The target was an ANTAR domain-containing protein from Nocardia, with this sequence: MMTSDETQHIARCVGGDRWVVSWLPGRTLSGQQAVTAMTIAATVSRTEPTEAEWSMLDNMALELGLTAREAVGMVTSEDRDIRQTPRPRRRTLE

The starting design was a minibinder of 64 residues: HNEEERVFRFEQSFPVEVFGRTITFTFIAEYKSSDPEEAEEFFGEEKREFRSLYNWLLRKLRSA

Modelled complex:
Amino acid sequence: MMTSDETQHIARCVGGDRWVVSWLPGRTLSGQQAVTAMTIAATVSRTEPTEAEWSMLDNMALELGLTAREAVGMVTSEDRDIRQTPRPRRRTLE
Amino acid sequence: HNEEERVFRFEQSFPVEVFGRTITFTFIAEYKSSDPEEAEEFFGEEKREFRSLYNWLLRKLRSA
Repeated sequence: MMTSDETQHIARCVGGDRWVVSWLPGRTLSGQQAVTAMTIAATVSRTEPTEAEWSMLDNMALELGLTAREAVGMVTSEDRDIRQTPRPRRRTLE
Repeated sequence: HNEEERVFRFEQSFPVEVFGRTITFTFIAEYKSSDPEEAEEFFGEEKREFRSLYNWLLRKLRSA
């Protein structure tokens, strides 16, 4: 198991080099992808990223097949999601 | 406590610097056994694997 003091998200080993991370449900990750996912989660909840920080986040998120904005959105959503934005976007409950 | 199988726990923490801040990662392994020497051998292997992931992460961050 892998934890960090900067996030509530965790990574669990499910066999050998297979990991799952709480903000990426349904994906099986390598150990390298898992530490990357945990690093993203640990940095996201601090402050608004600068441009340089967005660039580094984009490099990390690419390891997971995501953009930085996608990864940040997913981390924030899975962070026991209390969204204050009542605007549905796509397919929705309206 | 006795000779029944026990759960042994190993923790190892590593500092990672990102955006001028230090993030602490903690790797946790558990091993259920009646023999503490078996647990120590298992944790020796787990420690090496956790170290390898940490070193890779540092290289990844340095090159990003």

Every structure and outcome here was predicted by a model, and none was measured in an experiment.

The first variant changed the binder's Arg21 to Tyr and Leu53 to Val, and by the model it was less likely to bind. Tyr21 still lay against the target's Arg46 and removed a pairing of like charges, but it gave up a hydrogen bond to the backbone of target Thr43. On the binder's helix, Leu53 had covered the target's Gly31, Gln32 and Val35, and the shorter valine no longer reached Gln32. Either loss could have mattered. The starting sequence remained the working design.

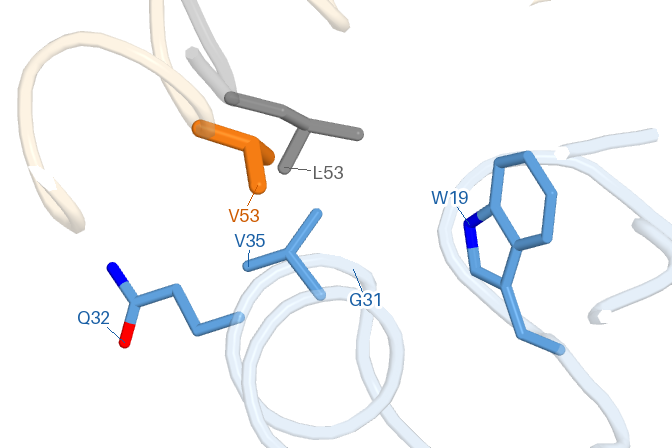
Binder Leu53 to Val, with the old side chain in gray, the new one in orange, and target Trp19, Gly31, Gln32 and Val35 in blue. These views use one predicted model apiece and draw its polar contacts as dashes; the description keeps to bonds found in a majority of the models.

Next came four binder mutations together: Phe19 to Tyr, Thr26 to Ile, Phe27 to Tyr and Trp56 to Lys. These were expected to hurt badly. The model could not place the binder with confidence, so there were no new contacts to read. All four original residues had touched the target, from a loop, the second strand and the helix, and the damage could not be pinned on any one change.

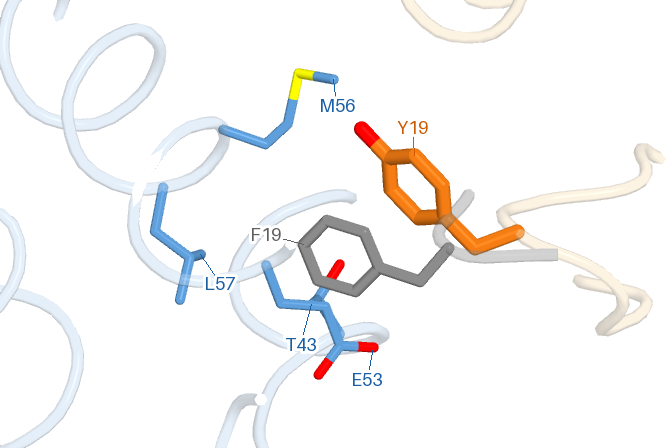
Binder Phe19 to Tyr, shown with target Thr43, Glu53, Met56 and Leu57.

Changing the binder's Phe19 to Trp, Phe27 to Leu, Trp56 to Tyr and Lys60 to Arg made binding less likely, by the model. Tyr56 and Arg60 actually added hydrogen bonds, to target Glu63 and Asn59 respectively. But Phe27 had rested on the target's Met2 and Val35, whereas leucine only grazed Met1, and the new loop tryptophan traded target Thr43 and Leu57 for Ala52. Perhaps the lost hydrophobic packing at binder position 27 outweighed the polar gains.

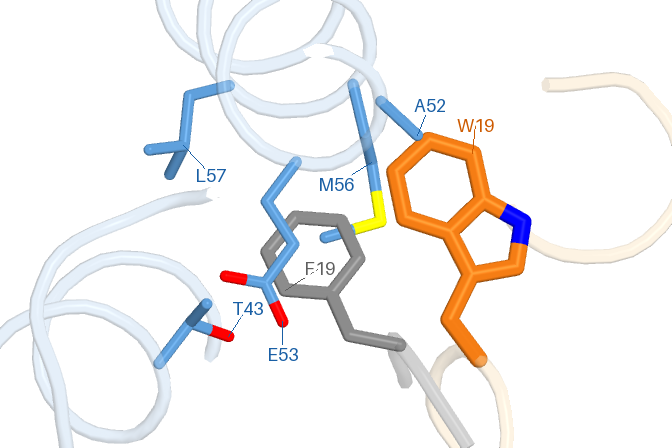
Binder Phe19 to Trp, beside target Thr43, Ala52, Glu53, Met56 and Leu57.

Leu53 to Val then returned, paired with Leu61 to Val on the same binder helix, and the model found this variant much less likely to bind. Val53 now touched only the target's Val35, while binder Phe27 lost its contact with that same residue. Leu61 had merely brushed target Met56 and Met60, and valine made no lasting contact. Those modest losses hardly explained so large a drop. Valine branches close to the backbone and suits a helix less well than leucine, so two of them may also have unsettled the helix.

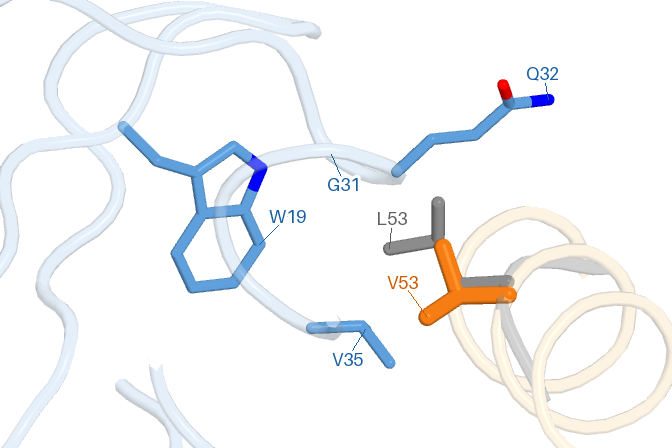
Binder Leu53 to Val, with target Trp19, Gly31, Gln32 and Val35.

A variant taking the binder's Phe19 to Glu, Arg21 to Pro, Ile23 to Thr and Leu53 to Asp was expected to hurt a great deal. Glu19 kept none of the phenylalanine's packing, and Pro21 dropped the hydrogen bond to target Thr43, although Thr23 gained one to target Arg46. Asp53 kept the leucine's neighbors but brought a negative charge close to the target's Asp17. That repulsion, the lost loop contacts and a proline in a strand were all plausible costs.

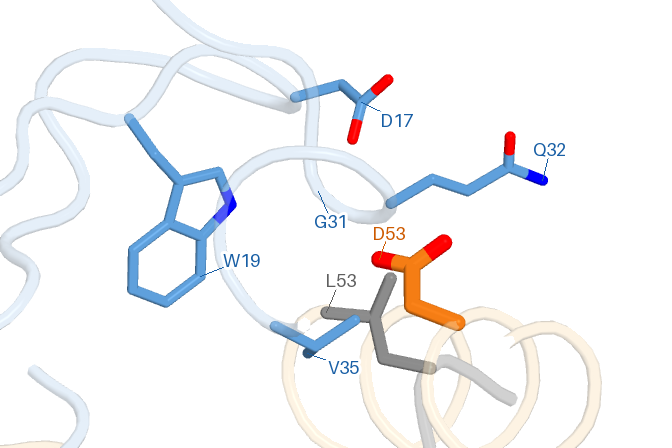
Binder Leu53 to Asp, among target Asp17, Trp19, Gly31, Gln32 and Val35.

With Tyr31 to His and Trp56 to Ser, the binder was predicted to be less likely to bind. Position 31 had no stable contact with the target before or after. Trp56, however, had spread its broad ring across the target's Gln32, Val35 and Glu63, and serine reached only Gln32. The hydrogen bond it made there was probably a poor exchange for that surface, though His31 could have affected the binder's own fold.

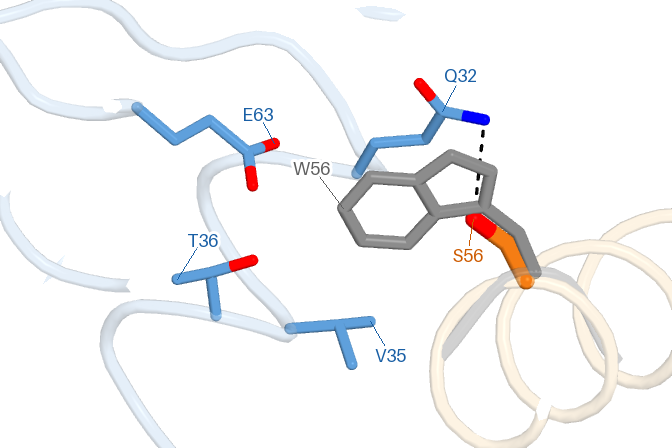
Binder Trp56 to Ser, with target Gln32, Val35, Thr36 and Glu63.

What about the binder's Phe19 to Leu, on its own? It left the predicted chance of binding about the same. Phenylalanine had touched target Thr43, Glu53, Met56 and Leu57, while leucine settled against Ala52, Glu53 and Met56. This loop position apparently did not need an aromatic ring. The mutation was not kept.

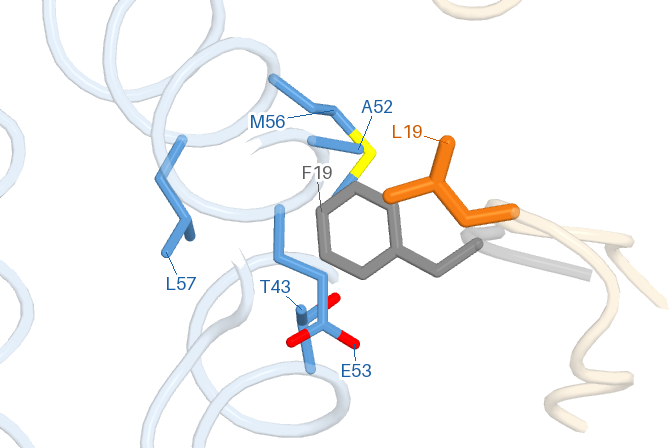
Binder Phe19 to Leu, beside target Thr43, Ala52, Glu53, Met56 and Leu57.

Taking the binder's Val18 to Leu and Leu53 to Gln was expected to hurt. On the first strand, residue 18 switched partners from target Thr43 to Met56. Gln53 held on to target Gly31 and Val35 but lost Gln32, which instead formed a hydrogen bond with binder Trp56. A polar amide may have fitted this patch less well than leucine, but the two mutations were not separated.

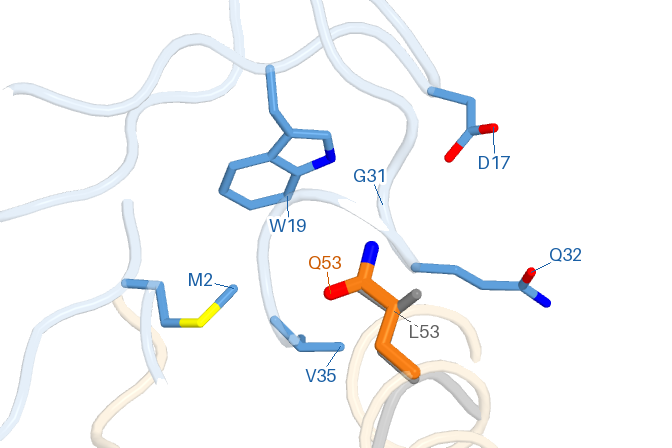
Binder Leu53 to Gln, with target residues including Gly31, Gln32 and Val35.

At the binder's C-terminus, Ala64 to Gln made the design more likely to bind, by the model. Alanine had touched only the target's Asn59, and the longer glutamine reached Met56 as well, about a turn away on the same helix. Here a single mutation earned the credit, plausibly by covering more of that helix. This variant became the working design.

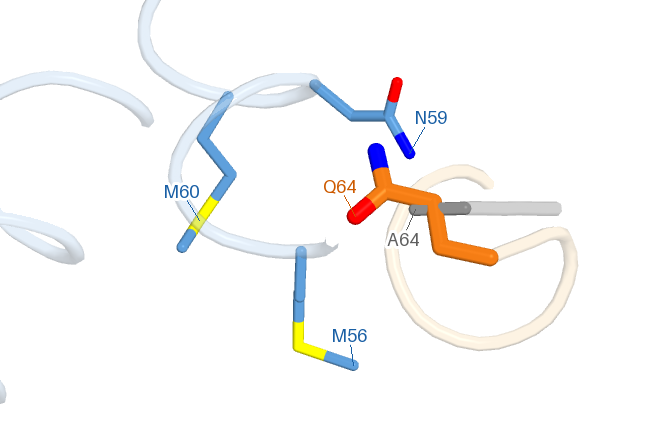
Binder Ala64 to Gln, near target Met56, Asn59 and Met60.

On that background, the binder's Thr24 to Tyr and Trp56 to Gln lowered the predicted likelihood of binding. Tyr24 preserved the backbone hydrogen bonds to target Ser4 and Asp5 and added packing against Asp5. Gln56 behaved like the earlier serine, hydrogen bonding to target Gln32 while leaving Val35 and Glu63. Binder Leu57 and Lys60 picked up target Val35 and Thr36 respectively, but binder Gln64 slipped off target Asn59. The missing tryptophan seemed the likelier cause.

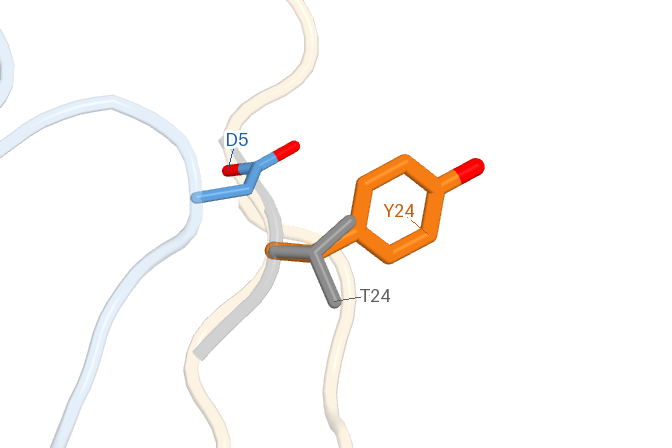
Binder Thr24 to Tyr, next to target Asp5.

The binder's Phe19 to Leu was then tried with Gln64 in place, and it was expected neither to help nor to hurt. Leucine again sat against target Ala52, Glu53 and Met56, and binder Val18 now touched that methionine too. The rearrangement looked like an even trade, and the working design kept Phe19.

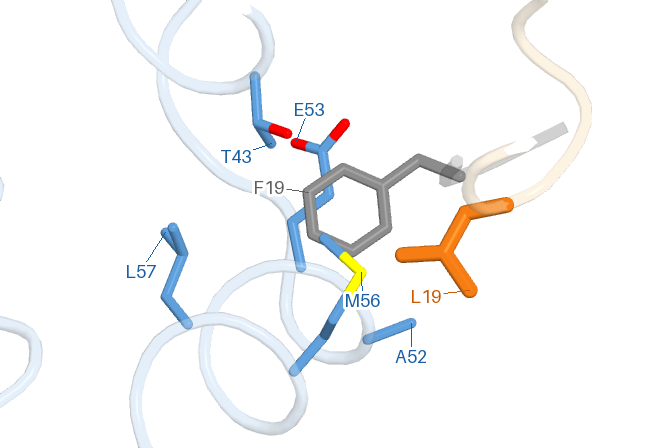
Binder Phe19 to Leu, with target Thr43, Ala52, Glu53, Met56 and Leu57.

Another variant combined Arg9 to Ile, Phe19 to Tyr, Trp56 to Val and Gln64 to Ser in the binder. By the model, it was far less likely to bind. Position 9 made no stable contact either way, and Tyr19 found the same partners as leucine had. Val56 retained only target Gln32, and Ser64 only target Met56. Binder Phe27 and Leu53 also lost target Val35 and Gln32 respectively, and new contacts from binder Leu57 and Lys60 evidently did not compensate. Shrinking the side chains at 56 and 64 together probably contributed.

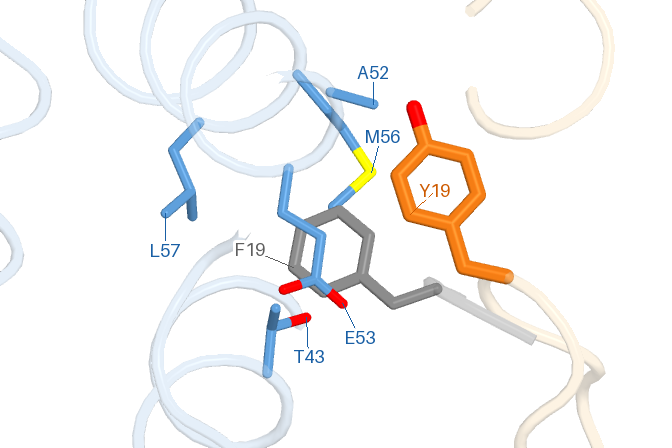
Binder Phe19 to Tyr, among target Thr43, Ala52, Glu53, Met56 and Leu57.

The binder mutations Ile28 to Leu, Phe50 to Ile, Lys60 to Arg and Gln64 to Lys were, as a set, expected to hurt. Leu28 kept its backbone hydrogen bond to target Met1 but lost the packing there. Ile50 no longer reached the target's Trp19, and binder Phe27 gained that ring while losing target Val35. Arg60 kept the salt bridge to target Glu63 and added hydrogen bonds to Asn59, whereas Lys64 left target Met56 and only skimmed Asn59. Once more, extra hydrogen bonds seemed not to repay lost packing.

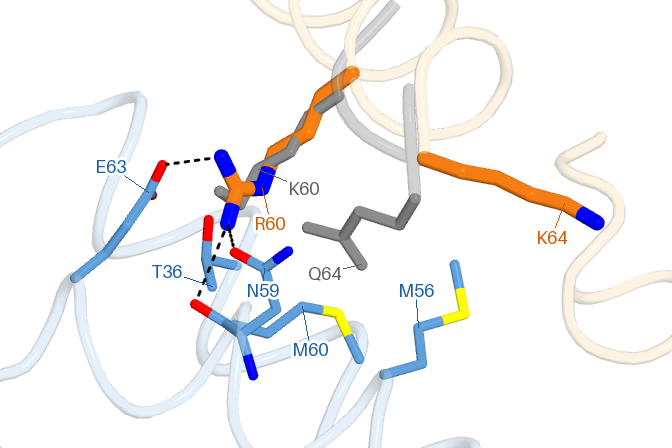
Binder Lys60 to Arg and Gln64 to Lys, with target Thr36, Met56, Asn59, Met60 and Glu63.

Pairing Phe19 to Leu with Glu49 to Tyr gave a binder that the model considered more likely to bind. Leu19 made its familiar contacts, with binder Val18 again reaching target Met56. On the binder's helix, Glu49 had had no lasting partner, but tyrosine lay against the target's Asp17 and Trp19 and hydrogen bonded to both. Since Leu19 alone had been neutral on this background, Tyr49 was the probable source of the gain. Its ring and hydroxyl could serve an aromatic and an acidic neighbor at once, where glutamate would tend to repel the acid. Both mutations entered the working design.

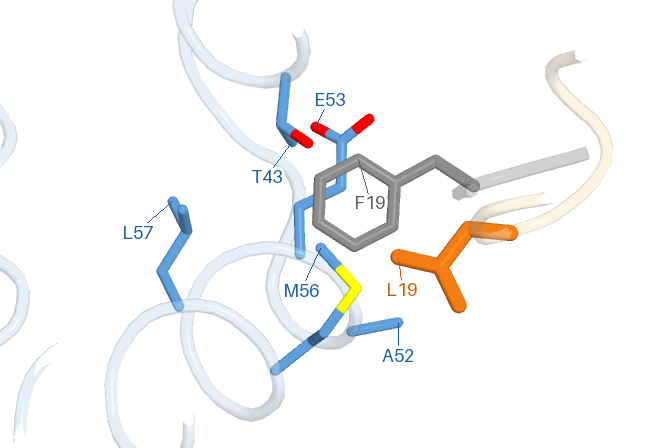
Binder Phe19 to Leu, shown against target Thr43, Ala52, Glu53, Met56 and Leu57.

Then the binder's Glu4 went to Asn, Val7 to Ile, Lys32 to Arg and Phe50 to Tyr, a combination expected to help. The first three positions had no stable target contact before or after, and Tyr50 leaned on the target's Trp19 as phenylalanine had. Binder Phe27 exchanged target Val35 for Trp19, and binder Phe25 lost target Met2. These contacts did not clearly explain the improvement, and no single mutation could claim it. All four were carried into the working design.

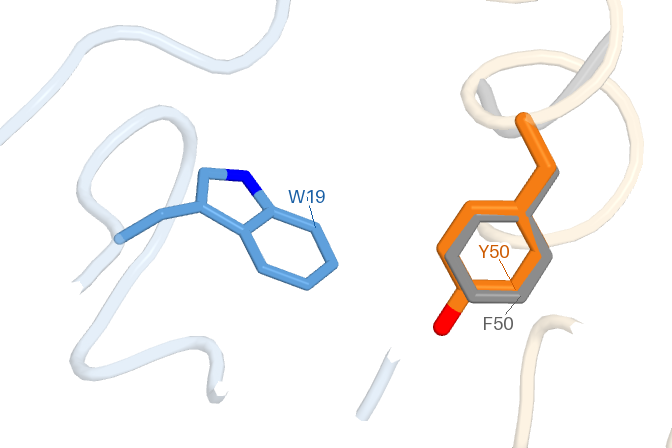
Binder Phe50 to Tyr, beside target Trp19.

Changing the binder's Leu19 to Gln made no real difference to predicted binding. Glutamine touched the same target residues, Ala52, Glu53 and Met56, which suggested that this site could accept an uncharged polar side chain as readily as a hydrophobic one. Leu19 stayed.

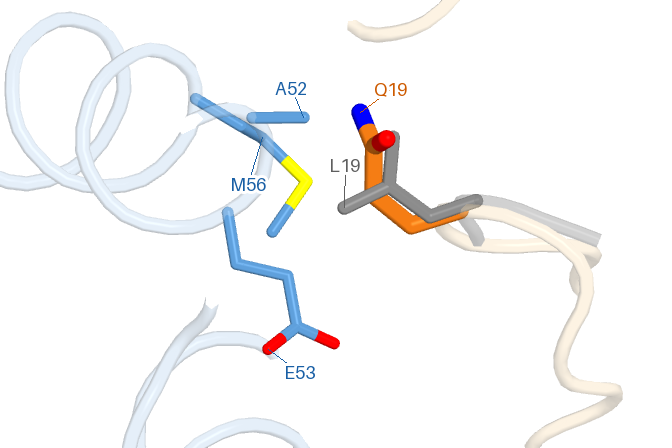
Binder Leu19 to Gln, with target Ala52, Glu53 and Met56.

The best design overall therefore carried Glu4 to Asn, Val7 to Ile, Phe19 to Leu, Lys32 to Arg, Glu49 to Tyr, Phe50 to Tyr and Ala64 to Gln. By the model it was far more likely to bind than the start, and its interface was predicted with confidence. This was its sequence: HNENERIFRFEQSFPVEVLGRTITFTFIAEYRSSDPEEAEEFFGEEKRYYRSLYNWLLRKLRSQ

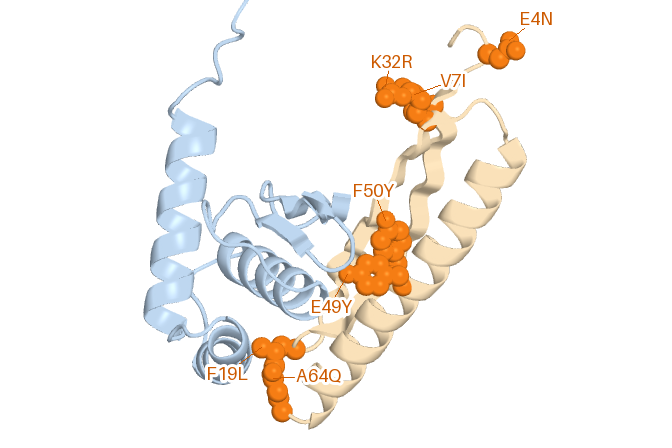
The whole final complex, with the target in pale blue, the binder in pale orange, and the side chains that differ from the start as orange spheres.

So what did this target want from a binder? The predictions favored a strand paired with the target's N-terminus through the backbones of binder residues 24, 26 and 28, with hydrophobic packing from Ile23, Phe25, Phe27 and Ile28. On the binder's helix, they favored tyrosine at 49 for target Asp17 and Trp19, an aromatic ring at 50 for that same tryptophan, and Leu53 and Trp56 over target Gln32 and Val35. Binder Lys60 supplied a positive charge for target Glu63, and glutamine did better than alanine at 64, although its contact with target Met56 did not persist in the final design. Binder position 19 was forgiving, accepting Phe, Leu or Gln about equally.

The predictions argued against smaller side chains at binder position 56, shorter, polar or acidic ones at 53, and the loss of the rings at 27 and 50. Those changes always came with other mutations, so each warning was an inference. The recurring pattern was that new hydrogen bonds were favored when they came with added packing, and did not rescue variants that gave packing away.